Fitting a minibinder to the strands of a DUF4166 domain

How do you hold on to a protein surface where oily and charged side chains sit side by side? On the strands of this site, valines and aromatic rings lie among arginines, aspartate and glutamate. A binder has to cover the nonpolar patches without leaving the neighbouring charges buried and unpartnered.

Our target is a DUF4166 domain-containing protein from Sphaerisporangium: MSDEAYAWMCRFHLGDETVSGIGVLEVLRGPGPLGRLACAVLGFPRTCTAVPARVTVRRSPGEGQGRVVERWERTIGARRLVSVQSREGERGWERHGPLEIRTRTVASPGEVDVVQVGAVLRMGGREIPLPEPLAPRVFAHAWVEAGDRDRRPPRFHVAVRVTVPVVGVLISYRGHLREERPERRHAGGPGAAAREVREPREGR

We start from this 82-residue minibinder: DEERAVRRFLRDYFRRFGFREDYFGRFGQRGYINFDQFPDRLVVYVVLKRDRDYRTIRRALERLKRSLERRYPRVRIVIVRA

Computed backbone of the complex, before any changes:
């Protein structure tokens, strides 16, 4: 029997086609005042036990062979977060102003992890690595459970944690995302994808 | 419990390679280990910052990973190059 939940999780994280997931997330902001301020400025959602969420990853070919540009559109409760990133296989790059976050995506049986491996500032044509205590760290873990194998539509569980070492936890969230199949539509329909205000949020 | 024992073991093992837990490298040069408890697993992220270290110790780390994951099914070790 094929594992449709695992296939869905891999299409979401490593695929080259547009995907959309819907579900429910628990959101926890970190306890510190600096973290709360950062979350407010970045537009991150407030602490909530359960909040509806939709995540759409719109994909298009990037510059160069094998590169994919991804537009991550997250609606978490009343908050909309839009980010753009590039991916080349398991390697990812996301820009937030001068900040570039670098990631690796690792898939194994039943699991996918997105691991931040670097953060640099790009200023004046220069690339300056961030000191480790000030660098944001993003770790995302996705998995499937036995109960997910036979679900229609397929779903996976996800947990994400964002920290800065000298600040502590900024935000974490967890929940599940099931596949949202798009309605069949005409090519190039009117009002192409709306532009949203960009947020400096690490992609998953 | 077993997750605490694995955490202590890995912390001691990687200390001799100059790695630090919780995102702090004393000198920031070799890499770091991050332990995150998730609902299904304790995930240990091992990030190697130097290509030479990755090439040199990766095989030994992969053997260790397989051994520990077999012994402790709720532990997952993720090894990556920065």
């Amino acid at each position: 029997m094929s594992d449709e939940a695992y296939a869905w999780m891999c299409r979401f994280h490593l695929g080259d086609e547009t995907v959309s997931g819907i579900g429910v997330l628990e959101v926890l902001r970190g306890p510190g005042p600096l973290g709360r301020l950062a979350c407010a400025v970045l537009g991150f959602p407030r602490t909530c036990t359960a909040v509806p969420a939709r995540v759409t990853v719109r994909r298009s070919p990037g510059e160069g062979q094998g590169r994919v540009v991804e537009r991550w559109e997250r609606t978490i409760g009343a908050r909309r977060l839009v980010s753009v990133q590039s991916r080349e296989g398991e390697r990812g790059w996301e820009r937030h102003g001068p900040l570039e976050i670098r990631t690796r995506t690792v898939a194994s049986p039943g699991e996918v992890d997105v691991v931040q491996v670097g953060a640099v500032l790009r200023m004046g044509g220069r690339e300056i690595p961030l000191p480790e205590p000030l660098a944001p760290r993003v770790f995302a873990h996705a998995w499937v459970e036995a109960g997910d194998r036979d679900r229609r539509p397929p779903r996976f569980h996800v947990a994400v944690r964002v920290t800065v070492p000298v600040v502590g936890v900024l935000i974490s969230y967890r929940g599940h995302l099931r596949e949202e199949r798009p309605e069949r539509r005409h090519a190039g329909g009117p009002g192409a994808a709306a532009r949203e205000v960009r947020e400096p949020r690490e992609g998953r | 419990d077993e997750e605490r024992a694995v955490r202590r073991f890995l912390r001691d093992y990687f200390r001799r390679f100059g790695f630090r837990e919780d995102y702090f490298g004393r000198f920031g040069q070799r890499g770091y280990i991050n332990f995150d408890q998730f609902p299904d697993r304790l995930v240990v992220y091992v990030v190697l910052k130097r290509d030479r270290d990755y090439r040199t110790i990766r095989r030994a780390l992969e053997r260790l990973k397989r051994s520990l994951e077999r012994r402790y099914p709720r532990v997952r070790i993720v090894i990556v190059r920065a």

All the structures and binding outcomes here come from computation, and none has been measured. In each round we mutate the parent, meaning the best design so far, and compare the variant with it. Residues numbered above 100 belong to the target, and the rest to the binder.

We begin with F38W, on the binder's first strand, where the phenylalanine rests against the target's H141 and A159. The variant is predicted to perform better than its parent. The tryptophan leaves H141 but spreads across A159, V160, R161, S172, Y173 and R174, so the gain probably comes from the larger ring covering more surface. We carry F38W forward.

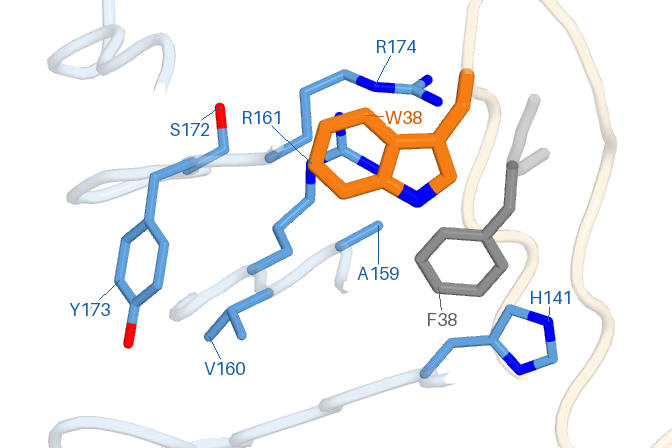
F38W near the target's H141, A159 and R161, with the old side chain gray, the new one orange and target residues blue. Throughout, dashed lines are the polar contacts of just the one model drawn; the text goes by what most predictions agree on, which may be fewer bonds.

Next comes R26E/R76Q/R81K. R26, in a loop, grazes R137 and P165. On the third strand, R76 forms a salt bridge with E111 and R81 brushes R104. The variant loses a great deal of predicted affinity. It has no reliable pose to inspect. Glutamine cannot keep the charge pairing with E111, which is one plausible cause among three simultaneous changes.

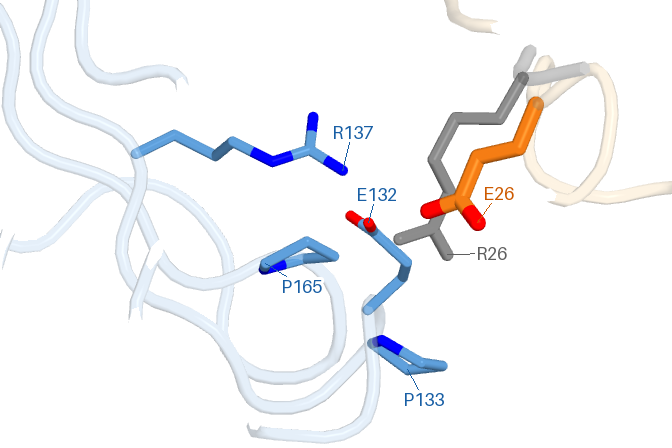
R26E laid onto the parent's pose, with the target's E132, P133, R137 and P165.

In F24I/P39M/D40S, the helix residue F24 lightly touches P165 and V166, while in a loop P39 skims R174 and D40 pairs with its charge. What this produces is weaker predicted binding. M39 lies against R174, but I24 and S40 find no lasting partner, and W38 slips off V160 and Y173. The lost salt bridge and the poorer seating of the ring may both matter.

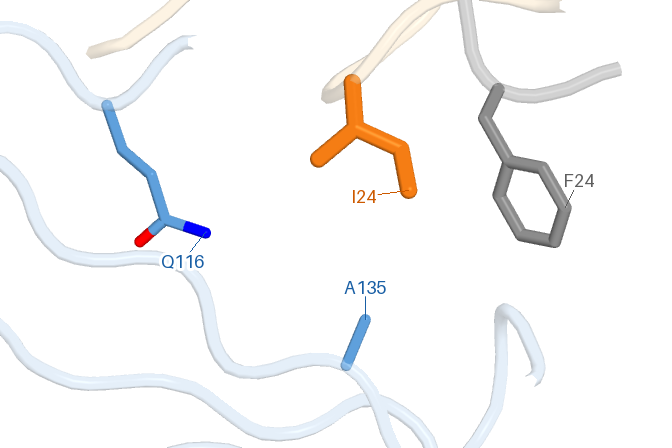
F24I, with the old binder laid onto the new pose, and the target's Q116 and A135.

F24V/W38H/V78A alters that same light contact at 24, the tryptophan's broad patch around A159 and R161, and the third-strand valine that sits on V106 and D113. Computed affinity falls steeply. No dependable pose emerges. All three side chains shrink, so I suspect too much packing is gone.

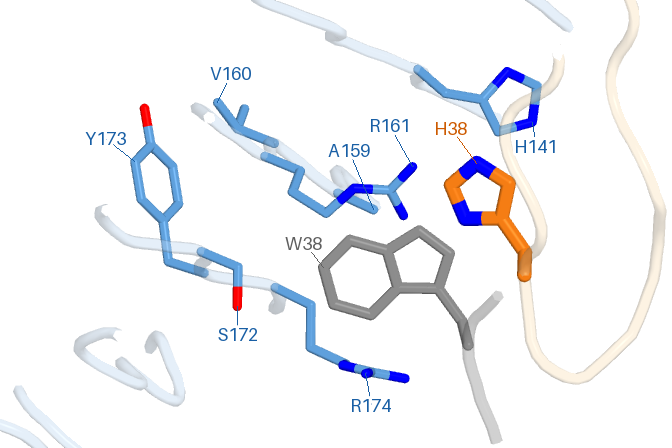
W38H beside the target's H141, A159, V160 and R161.

R76N/V78K/V80Q runs along the third strand, where R76 pairs with E111, V78 covers V106 and D113, and V80 meets R104 and V115. The prediction here is much worse. The model cannot place the binder with confidence. Polar groups probably suit the target's valines poorly, and the salt bridge from position 76 is removed as well.

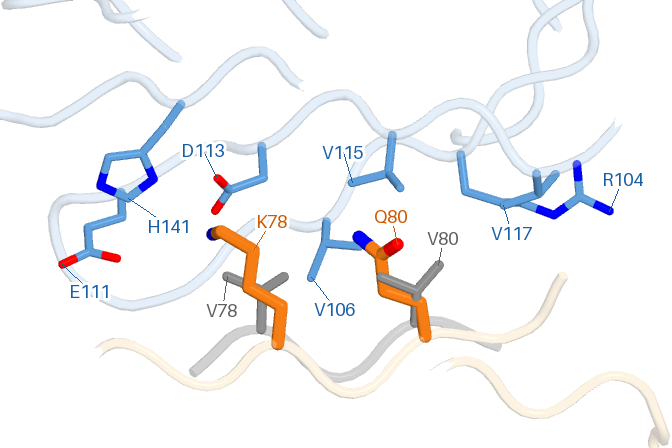
V80Q and V78K laid onto the parent's pose, with the target's R104, V106, D113 and V115.

Now take V43A/Y45A/A82R. On the second strand, V43 touches H141, and Y45 hydrogen-bonds to D113 while lying on V115 and F139. The terminal A82 meets V117. This variant is expected to perform far worse than the parent. The new alanines still reach the target, but the bond to D113 is gone, R82 only grazes R104 and V117, and the binder's Y32 and N34 leave F139. The centre of the interface appears to loosen.

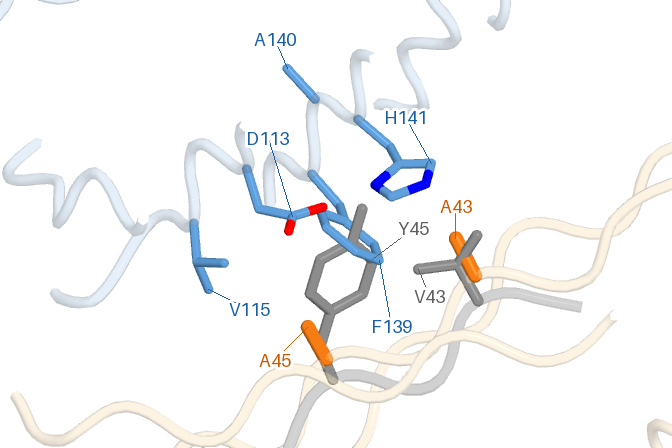
Y45A and V43A with the target's D113, V115, F139 and H141.

L68I changes a residue in the third helix that has no persistent contact with the target. The variant keeps about the same predicted affinity. Isoleucine makes no contact either, as we might expect of a conservative swap away from the interface. The parent stays.

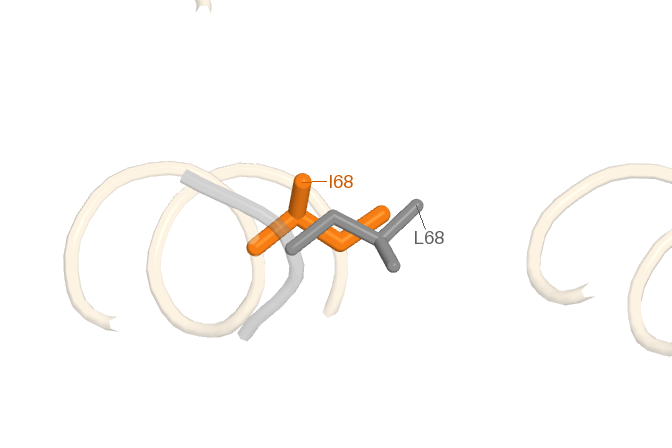
L68I, with no target residue close enough to draw.

R20P/R26G/F27L changes loop positions. R20 and F27 have no regular partners, and R26 just reaches R137 and P165. The result is tighter modelled binding. G26 now hydrogen-bonds to R137 through its backbone, L27 brushes E132, P133 and R137, and P20 stays clear. Removing a positive side chain beside R137 may let the loop approach, though we cannot separate the contributions. All three mutations join the parent.

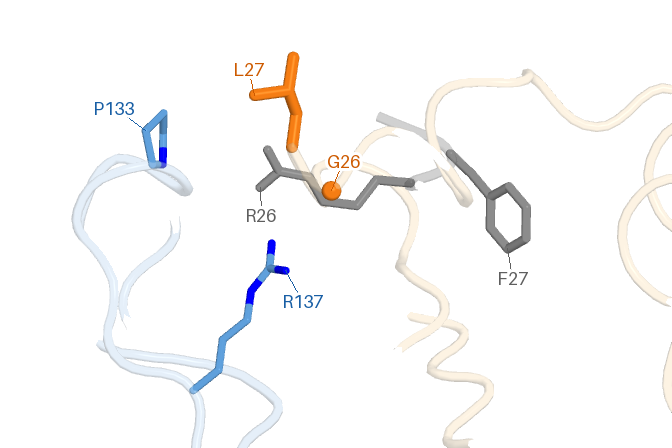
F27L and R26G, with the old binder laid onto the new pose, and the target's P133 and R137.

In Q29A/V78A/I79M, the loop residue Q29 and the strand residue I79 only skim E132 and V106 respectively, whereas V78 sits against V106 and D113. Predicted affinity drops sharply. There is no trustworthy pose. V78 makes the firmest contact of the three, so trimming it is my leading suspect.

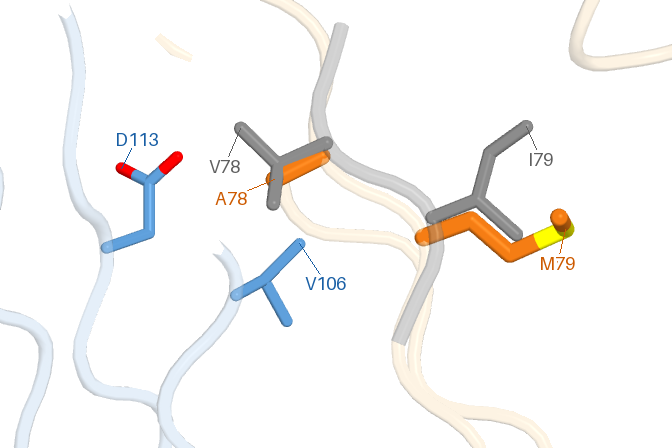
V78A and I79M with the target's V106 and D113.

Q29L/Y32K/I79L revisits those two light contacts and replaces Y32, a first-strand tyrosine that lies on R137 and F139 and hydrogen-bonds to the backbone of Q116. The computed verdict is worse. K32 makes a salt bridge with E132 instead, and neither leucine holds a contact. The new charge pair apparently does not repay what is lost.

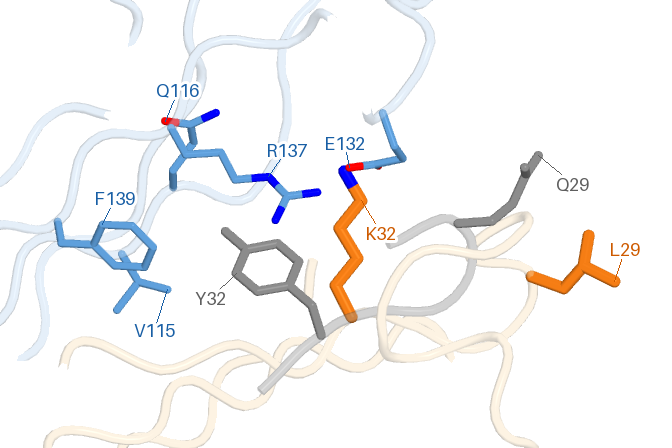
Y32K and Q29L with the target's Q116, E132, R137 and F139.

D40V/Y45F/K49Q concerns three polar links: D40 to R174, the Y45 hydroxyl to D113, and the loop residue K49 to E132. Against the target, the variant is predicted to do far worse than its parent. Its pose is uncertain. None of the replacements can make the original salt bridge or hydrogen bond, and keeping a ring at 45 is evidently not enough in this combination.

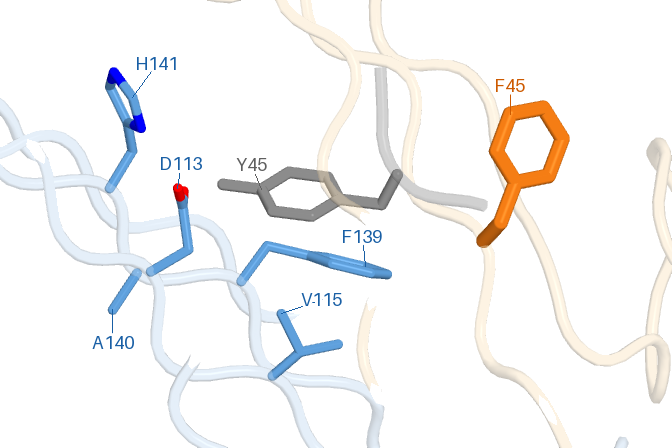
Y45F laid onto the parent's pose, with the target's D113, V115 and F139.

W38R changes only the tryptophan spread over A159, V160, R161 and their neighbours. The variant loses much of its computed affinity. Arginine hydrogen-bonds to H141 but abandons that patch, and the binder's D40 loses its salt bridge with R174. A flexible cation is probably a poor substitute for a broad ring, particularly near the target's own arginines.

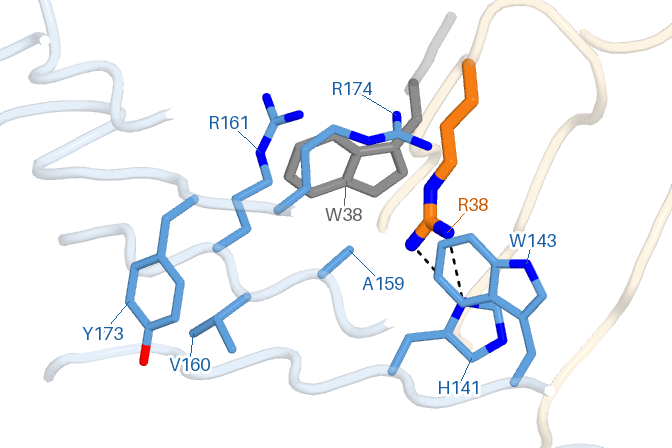
W38R with the target's H141, A159, R161 and R174.

Consider F19L/D36Q/D40R. F19 is a loop residue with no stable target contact, D36 on the first strand pairs with R161, and D40 pairs with R174. Together these mutations produce tighter predicted binding. Q36 hydrogen-bonds to R161 and also lies on F139, R40 finds a new salt bridge with E145, and L19 remains out of contact. W38 trades S172, Y173 and R174 for F139 and H141, while P39 meets W143. This end of the binder seems to settle into a better fit, and we keep all three.

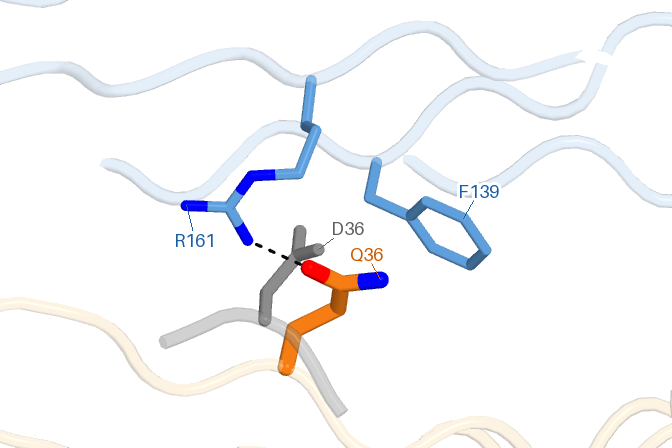
D36Q with the target's F139 and R161.

Then comes G26D/L27I/R81W. The backbones of G26 and R81 hydrogen-bond to R137 and R104 respectively, and L27 now rests on P133 and P165. Modelled affinity falls relative to the parent. Both backbone bonds survive, I27 exchanges P133 for E132, and R76 loses a hydrogen bond to S108. These modest shifts do not clearly explain the decline.

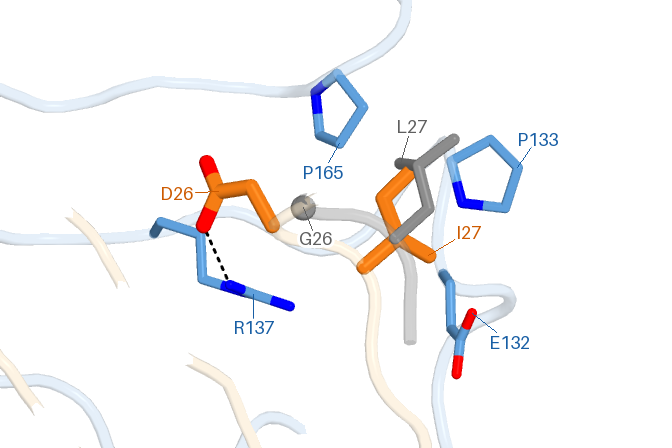
L27I and G26D with the target's E132, P133, R137 and P165.

In V47F/K49I/R81E, the second-strand V47 touches V117, K49 pairs with E132, and R81 has its backbone bond to R104. The prediction comes out worse. F47 reaches V115, V117 and F139, and E81 keeps the backbone bond. But I49 has no partner, and Y32 loses both Q116 and F139. The bulky ring may displace the tyrosine, adding to the cost of the missing salt bridge.

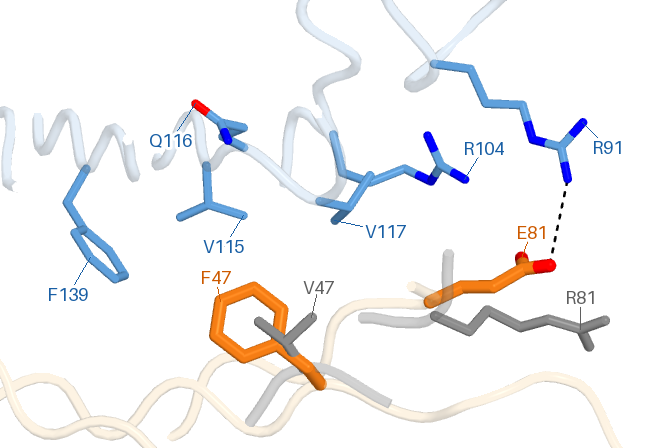
V47F and R81E with the target's R104, V115, V117 and F139.

V43T/K49Y/R76E replaces a valine that now only grazes D113 and H141, the lysine paired with E132, and the arginine bound to S108 and E111. The variant performs far worse than the parent in the prediction. T43 and E76 hold no contact, Y49 just brushes V117, and the backbone bonds to R137 and R104 disappear. The binder's R41 and R74 pair with D113 and E111, seemingly without making up for this. An acid at 76 is likely unwelcome beside those carboxylates.

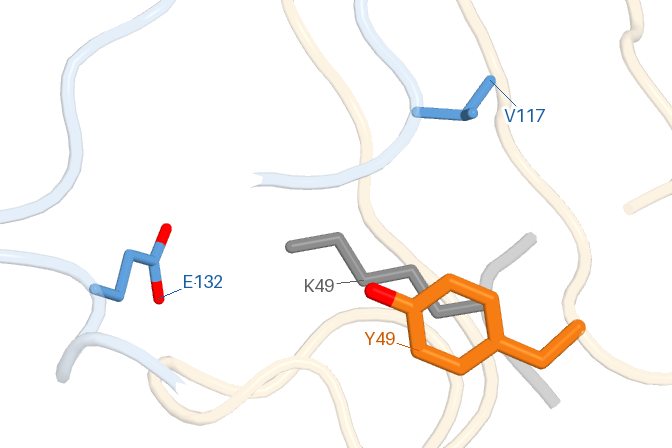
K49Y with the target's V117 and E132.

W38F/V47Y/V78N changes the tryptophan spanning F139, H141 and A159 through R161, along with the valines lying on V117 and V106. This variant loses predicted affinity heavily. F38 covers only H141 and A159, Y47 and N78 merely graze Q116 and V115, and Y32 loses its bond to Q116. Packing probably suffers on all three strands.

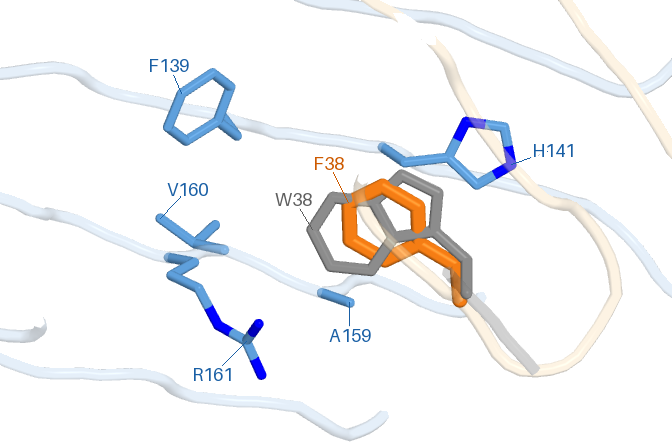
W38F with the target's F139, H141, A159, V160 and R161.

Q29R changes a loop glutamine that now lies against E132. Predicted binding is essentially unaltered. The arginine only brushes E132, with no salt bridge, and L27 lets go of P165. Putting an opposite charge nearby does not guarantee a pairing, and we keep the parent.

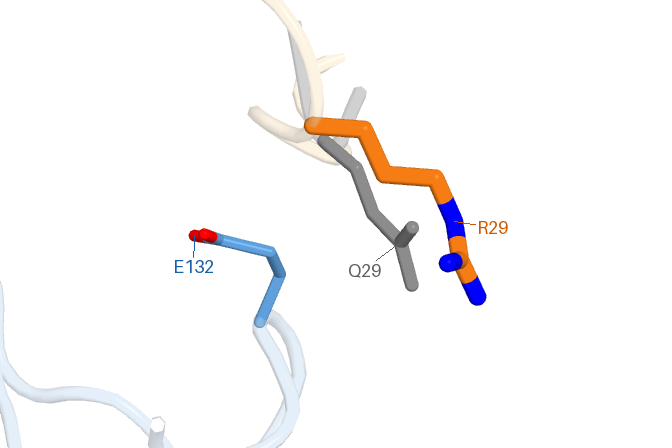
Q29R beside the target's E132.

The best design is therefore F19L/R20P/R26G/F27L/D36Q/F38W/D40R. It is predicted to bind far better than our starting point, with a confidently modelled interface.

Its sequence is: DEERAVRRFLRDYFRRFGLPEDYFGGLGQRGYINFQQWPRRLVVYVVLKRDRDYRTIRRALERLKRSLERRYPRVRIVIVRA

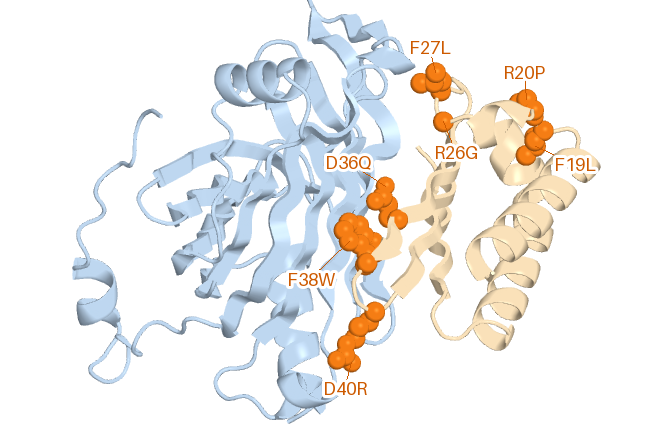
The whole final complex, with the target pale blue, the binder pale orange and side chains that differ from the start as orange spheres.

So what does this target want? The predictions favor a broad aromatic ring at binder position 38, over F139, H141 and A159 through R161. This is the best-supported lesson, because tryptophan beats both phenylalanine and arginine in single mutations. The rest comes largely from combined mutations and is less certain.

The models favor tyrosines at 32 and 45, which pack around F139 while hydrogen-bonding to the Q116 backbone and to D113. They favor valines at 47, 78 and 80, against the target's V106, V115 and V117, and glutamine at 36 beside R161. Around the rim they favor positive side chains facing acids: R40 with E145, R41 and R76 with E111, and K49 with E132. Glycine at 26 and leucine at 27 appear to suit the loop's approach to R137, P133 and P165.

The predictions argue against shrinking the ring at 38, replacing either tyrosine, putting bulky rings at 47, making 78 smaller or polar, and removing the positive charge at 49 or 76. Above all, they suggest judging a new contact together with whatever it displaces.